A nanobody against a PqqD family protein

The surface this nanobody covers, on a PqqD family protein from Eubacteriales, has three parts: an exposed strand edge, a largely hydrophobic pocket among helices, and a valine-rich face of neighbouring strands. All structures and binding effects described here are computed, not measured.

Target sequence: MKYKIKEGFVVRTVAAQTVAVPVGKRTTELHGVITLNESGCILWKALEKGMDIEQLTALLVEQYEVEPDQAKKDVENFLESLREQKVLL

Starting nanobody: DVQLVESGGGLVQPGGSLRLSCAASGRSVSDIIMGWFRQAPGKEREFVVAIDWDGGSFDAVSLEGRFTISRDNAKNTVYLQINSLRPEDTAVYYCASLEPGSRPPFGMTVWRYYWGQGTLVTVSS

Structure prediction before any mutation:
């Protein structure tokens, strides 16, 4: 199953932080903003194109030499949080 | 937690300028993201501009740079400077503070808005 971020977020890097800001219709669904660290940016950008859990997990394993099981849990936590904020299609 | 009091709204002529103030208590404005939203009658609340703790700011592109946010840490206050006012800028302007959740998820922090009661700006020809 592939996951994809909804349209309607503006992403900017300000003072070494990356911020995703809802605009238009998204402001009625997410009443706030999301800041992303380096790992979060990697996953966010991948999700803009659409990816499944295995692809996202591989991105973290390749970049950080983390154990695959831990990377999968991190990806699942990231996706669950995005779903809660109504960020995913 | 945080309390926000907006002031400075009023009646202005088109082409004029106005400076809104937002006094914060309960949190330091230097530790959080502060912003301004507005809501015109019958419309959805829309983002105007925000400033982070390091002084970086970002605004809504549709507002053509006429809205500038600034911060005075000593007074724990943020300001909204509105220039070249137009009738469509008539709205209630809300100050917002963004508060993080207590348990950040992997790779992100989710910030939630907390609102003041708003101050009305009317632009009348």
């Amino acid at each position: 199953m592939k996951y994809k971020i909804k349209e309607g977020f503006v992403v900017r890097t300000v003072a070494a932080q990356t911020v995703a800001v809802p605009v238009g219709k998204r402001t009625t669904e997410l009443h706030g903003v999301i800041t992303l660290n380096e790992s979060g940016c990697i996953l966010w950008k991948a999700l803009e194109k659409g990816m499944d859990i295995e692809q996202l997990t591989a991105l973290l394993v390749e970049q950080y030499e983390v154990e695959p099981d831990q990377a999968k849990k991190d990806v699942e936590n990231f996706l669950e949080s995005l779903r809660e904020q109504k960020v995913l299609l | 937690d945080v309390q926000l009091v907006e002031s400075g709204g009023g009646l202005v002529q088109p082409g004029g300028s106005l400076r809104l103030s937002c006094a914060a208590s309960g949190r330091s404005v230097s530790d959080i993201i502060m912003g301004w939203f507005r809501q015109a009658p019958g419309k959805e609340r829309e983002f105007v501009v925000a400033i982070d703790w390091d002084g970086g700011s970002f605004d809504a592109v549709s507002l053509e740079g006429r809205f500038t946010i600034s911060r005075d840490n000593a007074k724990n206050t943020v300001y909204l400077q509105i220039n070249s006012l137009r009738p469509e800028d008539t709205a209630v302007y809300y100050c917002a503070s963004l508060e993080p959740g207590s348990r950040p998820p992997f790779g992100m922090t989710v910030w939630r808005y907390y609102w003041g009661q708003g101050t009305l700006v009317t632009v009348s020809s």

Residues are numbered sequentially along each chain, not by an antibody scheme. At the start, the binder's CDR3 loop runs along the target from His31 to Asn37, pairing backbone to backbone, and sets its Phe106 and Met108 against the helices. In CDR2, binder Phe58 rests on target Val21. Every edit is to the binder, and each design is built from and compared with the reference, the strongest design up to that point.

Binder Pro105 lies against Ser81 on a target helix. Is the target predicted to be bound less tightly after changing Pro105 to Lys?

Result: No, about equally tightly, and the reference stays. Lysine keeps the Ser81 contact, while binder Phe106 loses its contact and hydrogen bond with target Asn77. Proline's rigid ring seems dispensable here.

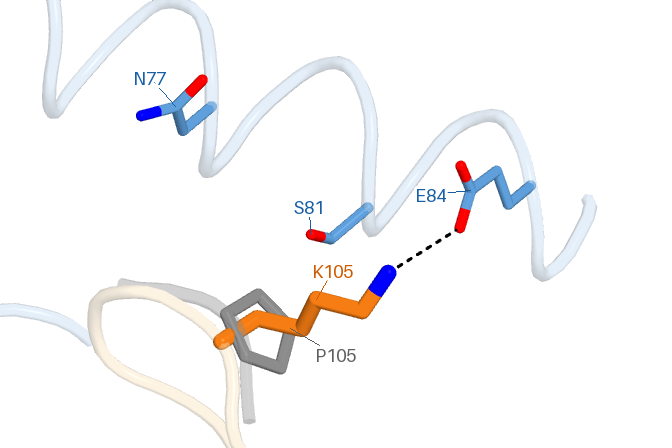
Pro105 to Lys, with the old side chain in gray, the new one in orange, and target Asn77, Ser81 and Glu84 in blue. Only one of the repeated predictions is pictured each time, with dashes for its possible hydrogen bonds; the description keeps to bonds found in a majority of the models.

Binder Phe106 fills the pocket formed by target Ser39, Leu43, Leu60, Asp74, Asn77 and Phe78. Thr109 pairs with the backbone of target Thr35, and Tyr113 pairs with His31 and touches Gly32. Is changing Phe106 to Glu, Thr109 to Asn and Tyr113 to Arg positive, negative or null for predicted affinity?

Result: Strongly negative, most likely, so the edits are dropped. No reliable bound structure emerges. Burying a negative charge among leucines and beside Asp74 is a plausible cause, though the edits cannot be separated.

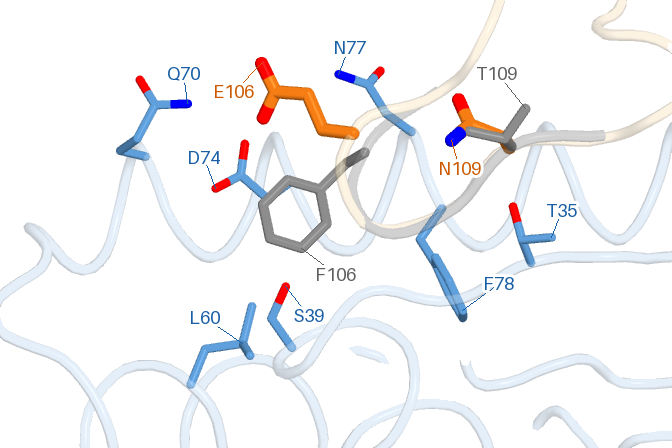
Phe106 to Glu and Thr109 to Asn, with target Thr35, Leu60, Asp74 and Phe78.

Binder Phe58 touches target Val21, Pro105 touches Ser81, and Gly107 hydrogen bonds to the Asn37 backbone. Is a design with Phe58 to Thr, Pro105 to Asn and Gly107 to Thr expected to keep, gain or lose binding?

Result: It is likely to lose binding, and is set aside. Its placement on the target is uncertain. Threonine may crowd the close backbone approach at 107, or offer Val21 too little hydrophobic surface at 58.

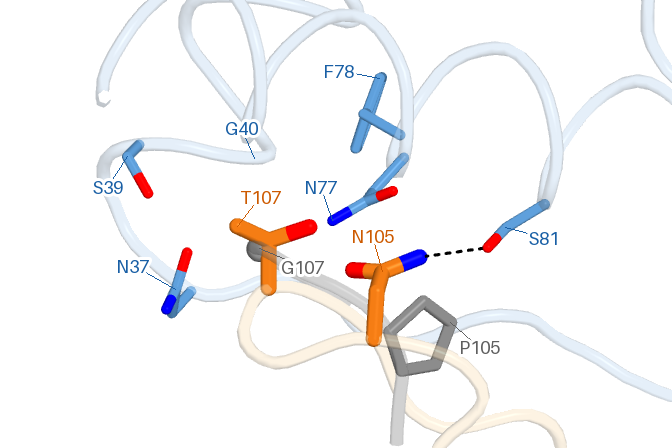
Gly107 to Thr and Pro105 to Asn, with target Asn37, Ser39, Phe78 and Ser81.

Binder Asp52, in CDR2, grazes target Val14 and Ala15, while Leu98, in CDR3, meets Val33 and Gly107 pairs with Asn37. Are Asp52 to Glu, Leu98 to Phe and Gly107 to Ser tolerated without loss of predicted affinity?

Result: No, much affinity is predicted to be lost, and the reference stands. The complex cannot be modelled with confidence. A side chain at 107 is again a suspect, but either of the other edits could contribute.

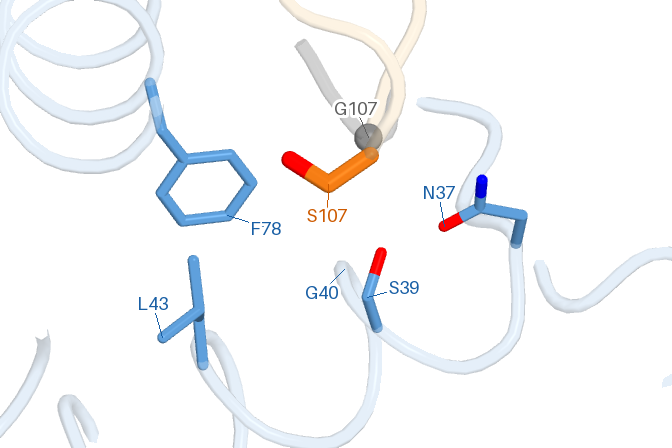
Gly107 to Ser, with target Asn37, Ser39, Gly40 and Phe78.

Binder Gly56, in CDR2, only brushes target Val14. Leu98 contacts Val33, and Tyr113 lies along His31 and Gly32. Is predicted binding diminished with Gly56 to Asn, Leu98 to Tyr and Tyr113 to Asp?

Result: No, it is enhanced, and this design becomes the reference. Asn56 settles against Val14, and Tyr98 covers both Gly32 and Val33. Asp113 keeps the backbone pairing and adds a hydrogen bond to the Gly32 backbone. In the binder's framework, Phe37 now reaches target Val21 and Glu44 reaches Gly24. A better anchored strand edge may explain the gain, but no edit can claim it alone.

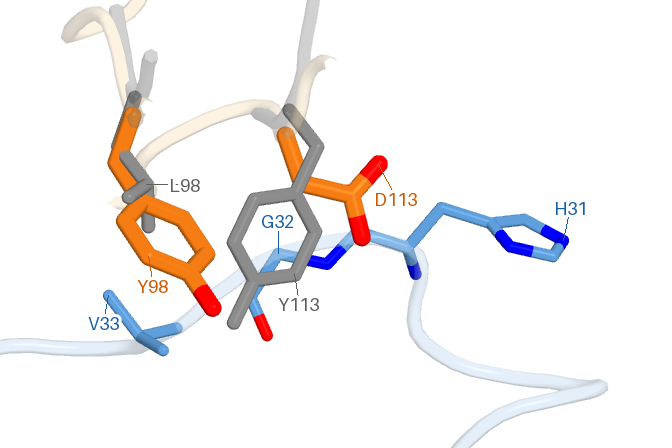
Tyr113 to Asp and Leu98 to Tyr, with target His31, Gly32 and Val33.

Binder Asn56 touches target Val14, Phe106 occupies the pocket, and Val110 leans on Gln85. Would Asn56 to Leu, Phe106 to His and Val110 to Tyr be a predicted gain or loss for binding?

Result: A large loss, so none is kept. No convincing binding arrangement is found. Histidine is aromatic but smaller and more polar than phenylalanine, and probably suits the leucine lining poorly. The bulk of tyrosine at 110 may also matter.

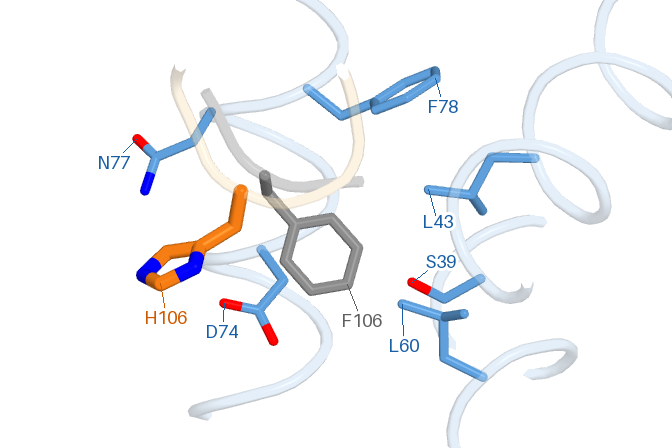
Phe106 to His, with target Leu43, Leu60, Asp74 and Phe78.

Binder Ile33, in CDR1, just reaches target Thr35. Gly107 pairs with Asn37, and Asp113 bonds to the backbones of His31 and Gly32. Is the target predicted to be bound less tightly after Ile33 to Phe, Gly107 to Ala and Asp113 to Val?

Result: Yes, less tightly, and the reference is unchanged. Phe33 contacts target Val19 and Thr35, and Ala107 keeps its backbone bond while touching Ser39 and Phe78. Val113 retains the pairing but cannot make the side-chain bond to Gly32. That loss, or strain around the new methyl group at 107, may outweigh the added contacts.

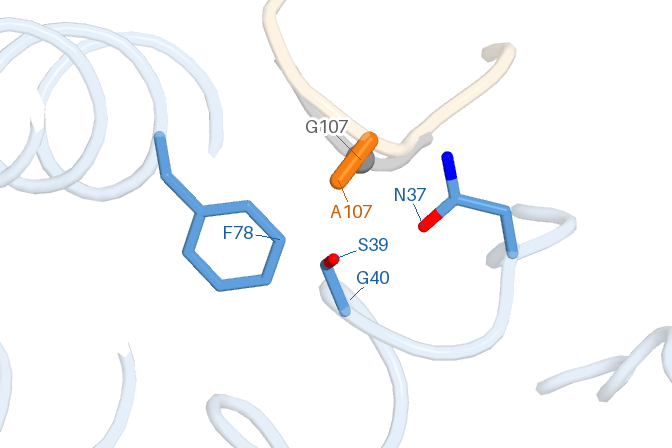
Gly107 to Ala, with target Asn37, Ser39, Gly40 and Phe78.

Binder Asn56 meets target Val14, Asp59 has a backbone hydrogen bond with Arg12, and Met108 nestles among Ile34, Phe78, Ser81 and Leu82. How do Asn56 to Met, Asp59 to Asn and Met108 to Glu rate for predicted affinity: positive, negative or null?

Result: Very negative, most likely, and the design is discarded. It has no dependable modelled position. A carboxylate in methionine's oily niche would be costly to strip of water, and losing the charge near Arg12 might add to the damage.

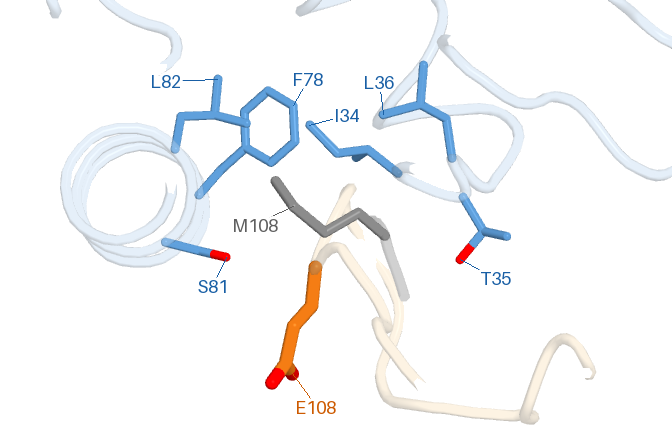
Met108 to Glu, with target Ile34, Phe78, Ser81 and Leu82.

Binder Trp111 pairs with the backbone of target Val33, lies over Val33 and Thr35, and hydrogen bonds to Thr35. Should Trp111 to Gln be expected to keep, gain or lose binding?

Result: It is likely to lose a great deal, so tryptophan stays. This single edit leaves the bound structure unresolved. Glutamine can still form hydrogen bonds, which suggests that the broad ring covering the strand is what matters.

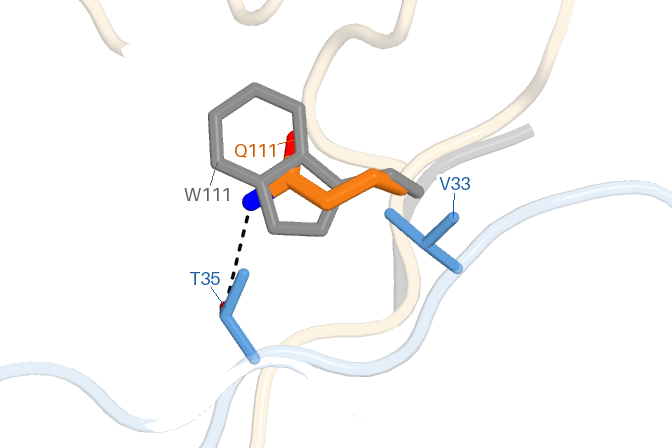
Trp111 to Gln, with target Val33 and Thr35.

Binder Pro104, in CDR3, has no lasting contact with the target. Is Pro104 to Phe tolerated without loss of predicted affinity?

Result: Yes, and predicted affinity even improves, making this the reference. Phe104 takes over the contact with target Ser81 from binder Pro105. Binder Phe106 trades its Asn77 interactions for hydrogen bonds to Asn37, and framework Phe47 reaches target Val10. The new ring, or the freedom gained by removing a proline, probably lets the loop sit better.

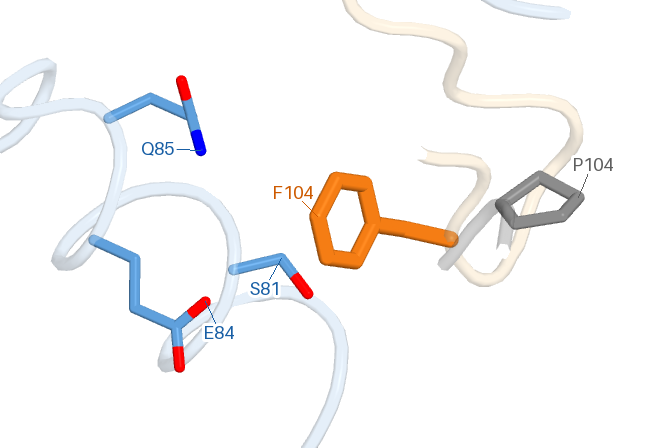
Pro104 to Phe, with target Ser81, Glu84 and Gln85.

Binder Asp52 now has no consistent target contact, and Pro105 only skims Asn77, Phe78 and Ser81. Is predicted binding diminished with Asp52 to Thr and Pro105 to Phe?

Result: No, it is greatly enhanced, and both edits enter the reference. Thr52 lightly touches target Val14 and Val19, and Phe105 replaces Phe104 against Ser81. Binder Arg103 forms a salt bridge with target Glu84, while Phe106 switches back from Asn37 to Asn77. A reseated loop and one less charge near the valines could both help, and their shares are unknown.

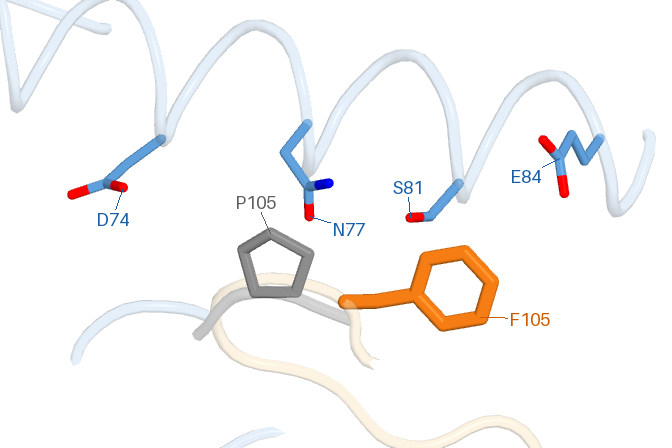
Pro105 to Phe, with target Asp74, Asn77, Ser81 and Glu84.

Binder Ser102, in CDR3, makes no regular target contact. Would Ser102 to Pro be a predicted gain or loss for binding?

Result: Neither one, and the reference keeps serine. Proline also stays clear of the target, and the loop apparently accommodates its stiffness.

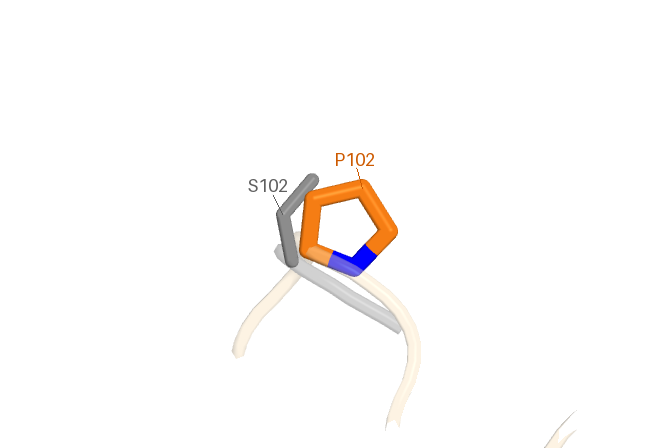
Ser102 to Pro, with no target residue near enough to be drawn.

Binder Ser28, in CDR1, has no steady partner on the target. Is the target predicted to be bound less tightly after Ser28 to Pro?

Result: No, about as tightly, and the edit is not carried forward. Pro28 finds no partner either, which likely explains the indifference.

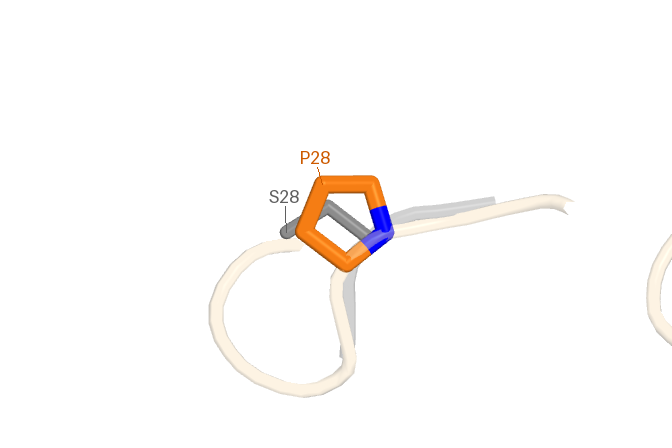
Ser28 to Pro, with no target residue within drawing range.

Binder Asp54, in CDR2, is likewise free of lasting target contact. Is Asp54 to Gly, combined with Ser28 to Pro, positive, negative or null for predicted affinity?

Result: Null, most likely, and the reference holds. Neither new residue engages the target. Since Pro28 alone changed little, the side chain at 54 seems unimportant too.

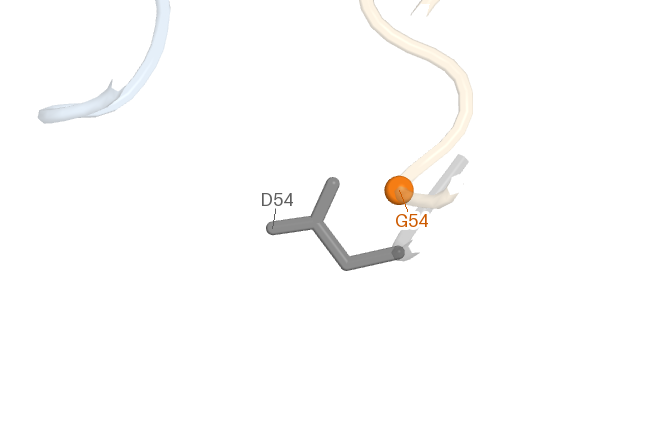
Asp54 to Gly, with no target residue close enough to show.

Binder Asn56 rests on target Val14, and Met108 sits among Ile34, Phe78, Ser81 and Leu82. Is a design with Asn56 to Glu and Met108 to Leu expected to keep, gain or lose binding?

Result: It is likely to lose binding, and is not adopted. Glu56 still meets Val14, and Leu108 keeps methionine's partners and adds Leu36, so the contacts do not explain the loss. Branched leucine may fit less comfortably, or a charge beside Val14 may be unwelcome.

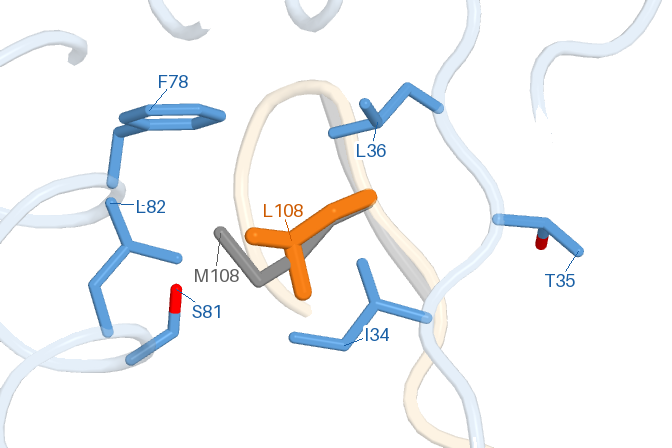
Met108 to Leu, with target Ile34, Leu36, Phe78 and Leu82.

Binder Asp59 bonds with target Arg12, and Tyr98 covers Gly32 and Val33. Are Asp59 to Glu and Tyr98 to Leu tolerated without loss of predicted affinity?

Result: No, the predicted loss is severe, and both are rejected. The model gives no trustworthy complex. Leucine covered less of the strand in the starting design, yet allowed a defined interface there, so the longer side chain at 59 may share the blame.

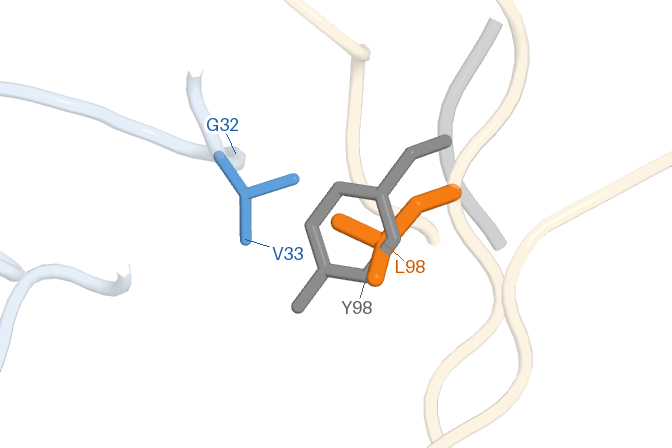
Tyr98 to Leu, with target Gly32 and Val33.

Binder Phe106 sits in the helical pocket, and Val110 touches target Gln85. Is predicted binding diminished with Phe106 to Asn and Val110 to Asn?

Result: Yes, sharply, and the reference remains. The binder cannot be placed reliably. As with glutamate and histidine, a polar residue at 106 probably fails to satisfy the pocket, although the edit at 110 may contribute.

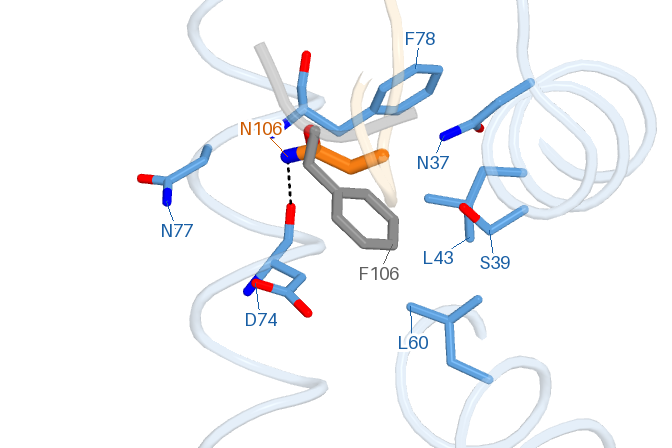
Phe106 to Asn, with target Leu43, Leu60, Asn77 and Phe78.

Binder Ile32, in CDR1, has no stable target contact, Asn56 touches target Val14, and Phe105 lies on Ser81. Would Ile32 to Ser, Asn56 to Asp and Phe105 to Lys be a predicted gain or loss for binding?

Result: A loss, so the edits are left behind. Ser32 makes no contact, Asp56 still touches Val14, and Lys105 keeps Ser81 and gains a salt bridge with Glu84. The contacts alone do not account for this. Lysine earlier did only about as well as proline, so giving up the ring may cost something, as may either other edit.

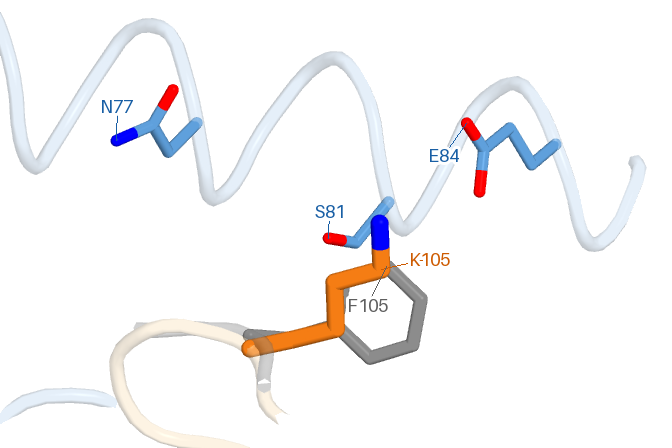
Phe105 to Lys, with target Asn77, Ser81 and Glu84.

The best design overall carries Asp52 to Thr, Gly56 to Asn, Leu98 to Tyr, Pro104 to Phe, Pro105 to Phe and Tyr113 to Asp. It is predicted to bind far better than the start, with a confidently modelled interface.

Final nanobody: DVQLVESGGGLVQPGGSLRLSCAASGRSVSDIIMGWFRQAPGKEREFVVAITWDGNSFDAVSLEGRFTISRDNAKNTVYLQINSLRPEDTAVYYCASYEPGSRFFFGMTVWRDYWGQGTLVTVSS

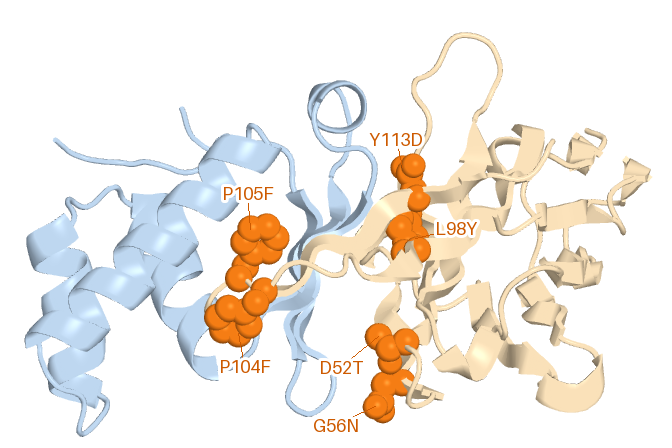
The whole final complex, with the target in pale blue, the binder in pale orange, and side chains that differ from the start as orange spheres.

Along the target's strand edge, the predictions favor backbone pairing through binder positions 107, 109, 111 and 113. They favor glycine at 107, tryptophan at 111 over target Val33 and Thr35, and tyrosine at 98 with aspartate at 113 around Gly32. At the helices, they favor phenylalanine at binder 106 and flexible, hydrophobic methionine at 108, with phenylalanines at 104 and 105 and Arg103 paired with target Glu84. On the valine-rich face, the preferred design presents Phe37, Phe47 and Phe58, with uncharged Thr52 and Asn56, and Asp59 by target Arg12.

The predictions argue against polar or charged residues at binder 106 and 108, any side chain at 107, and loss of the ring at 111. Only the last was tested alone, so the others are inferences from combined edits. The edits at 28, 54 and 102, which reach no target residue, offer no predicted benefit.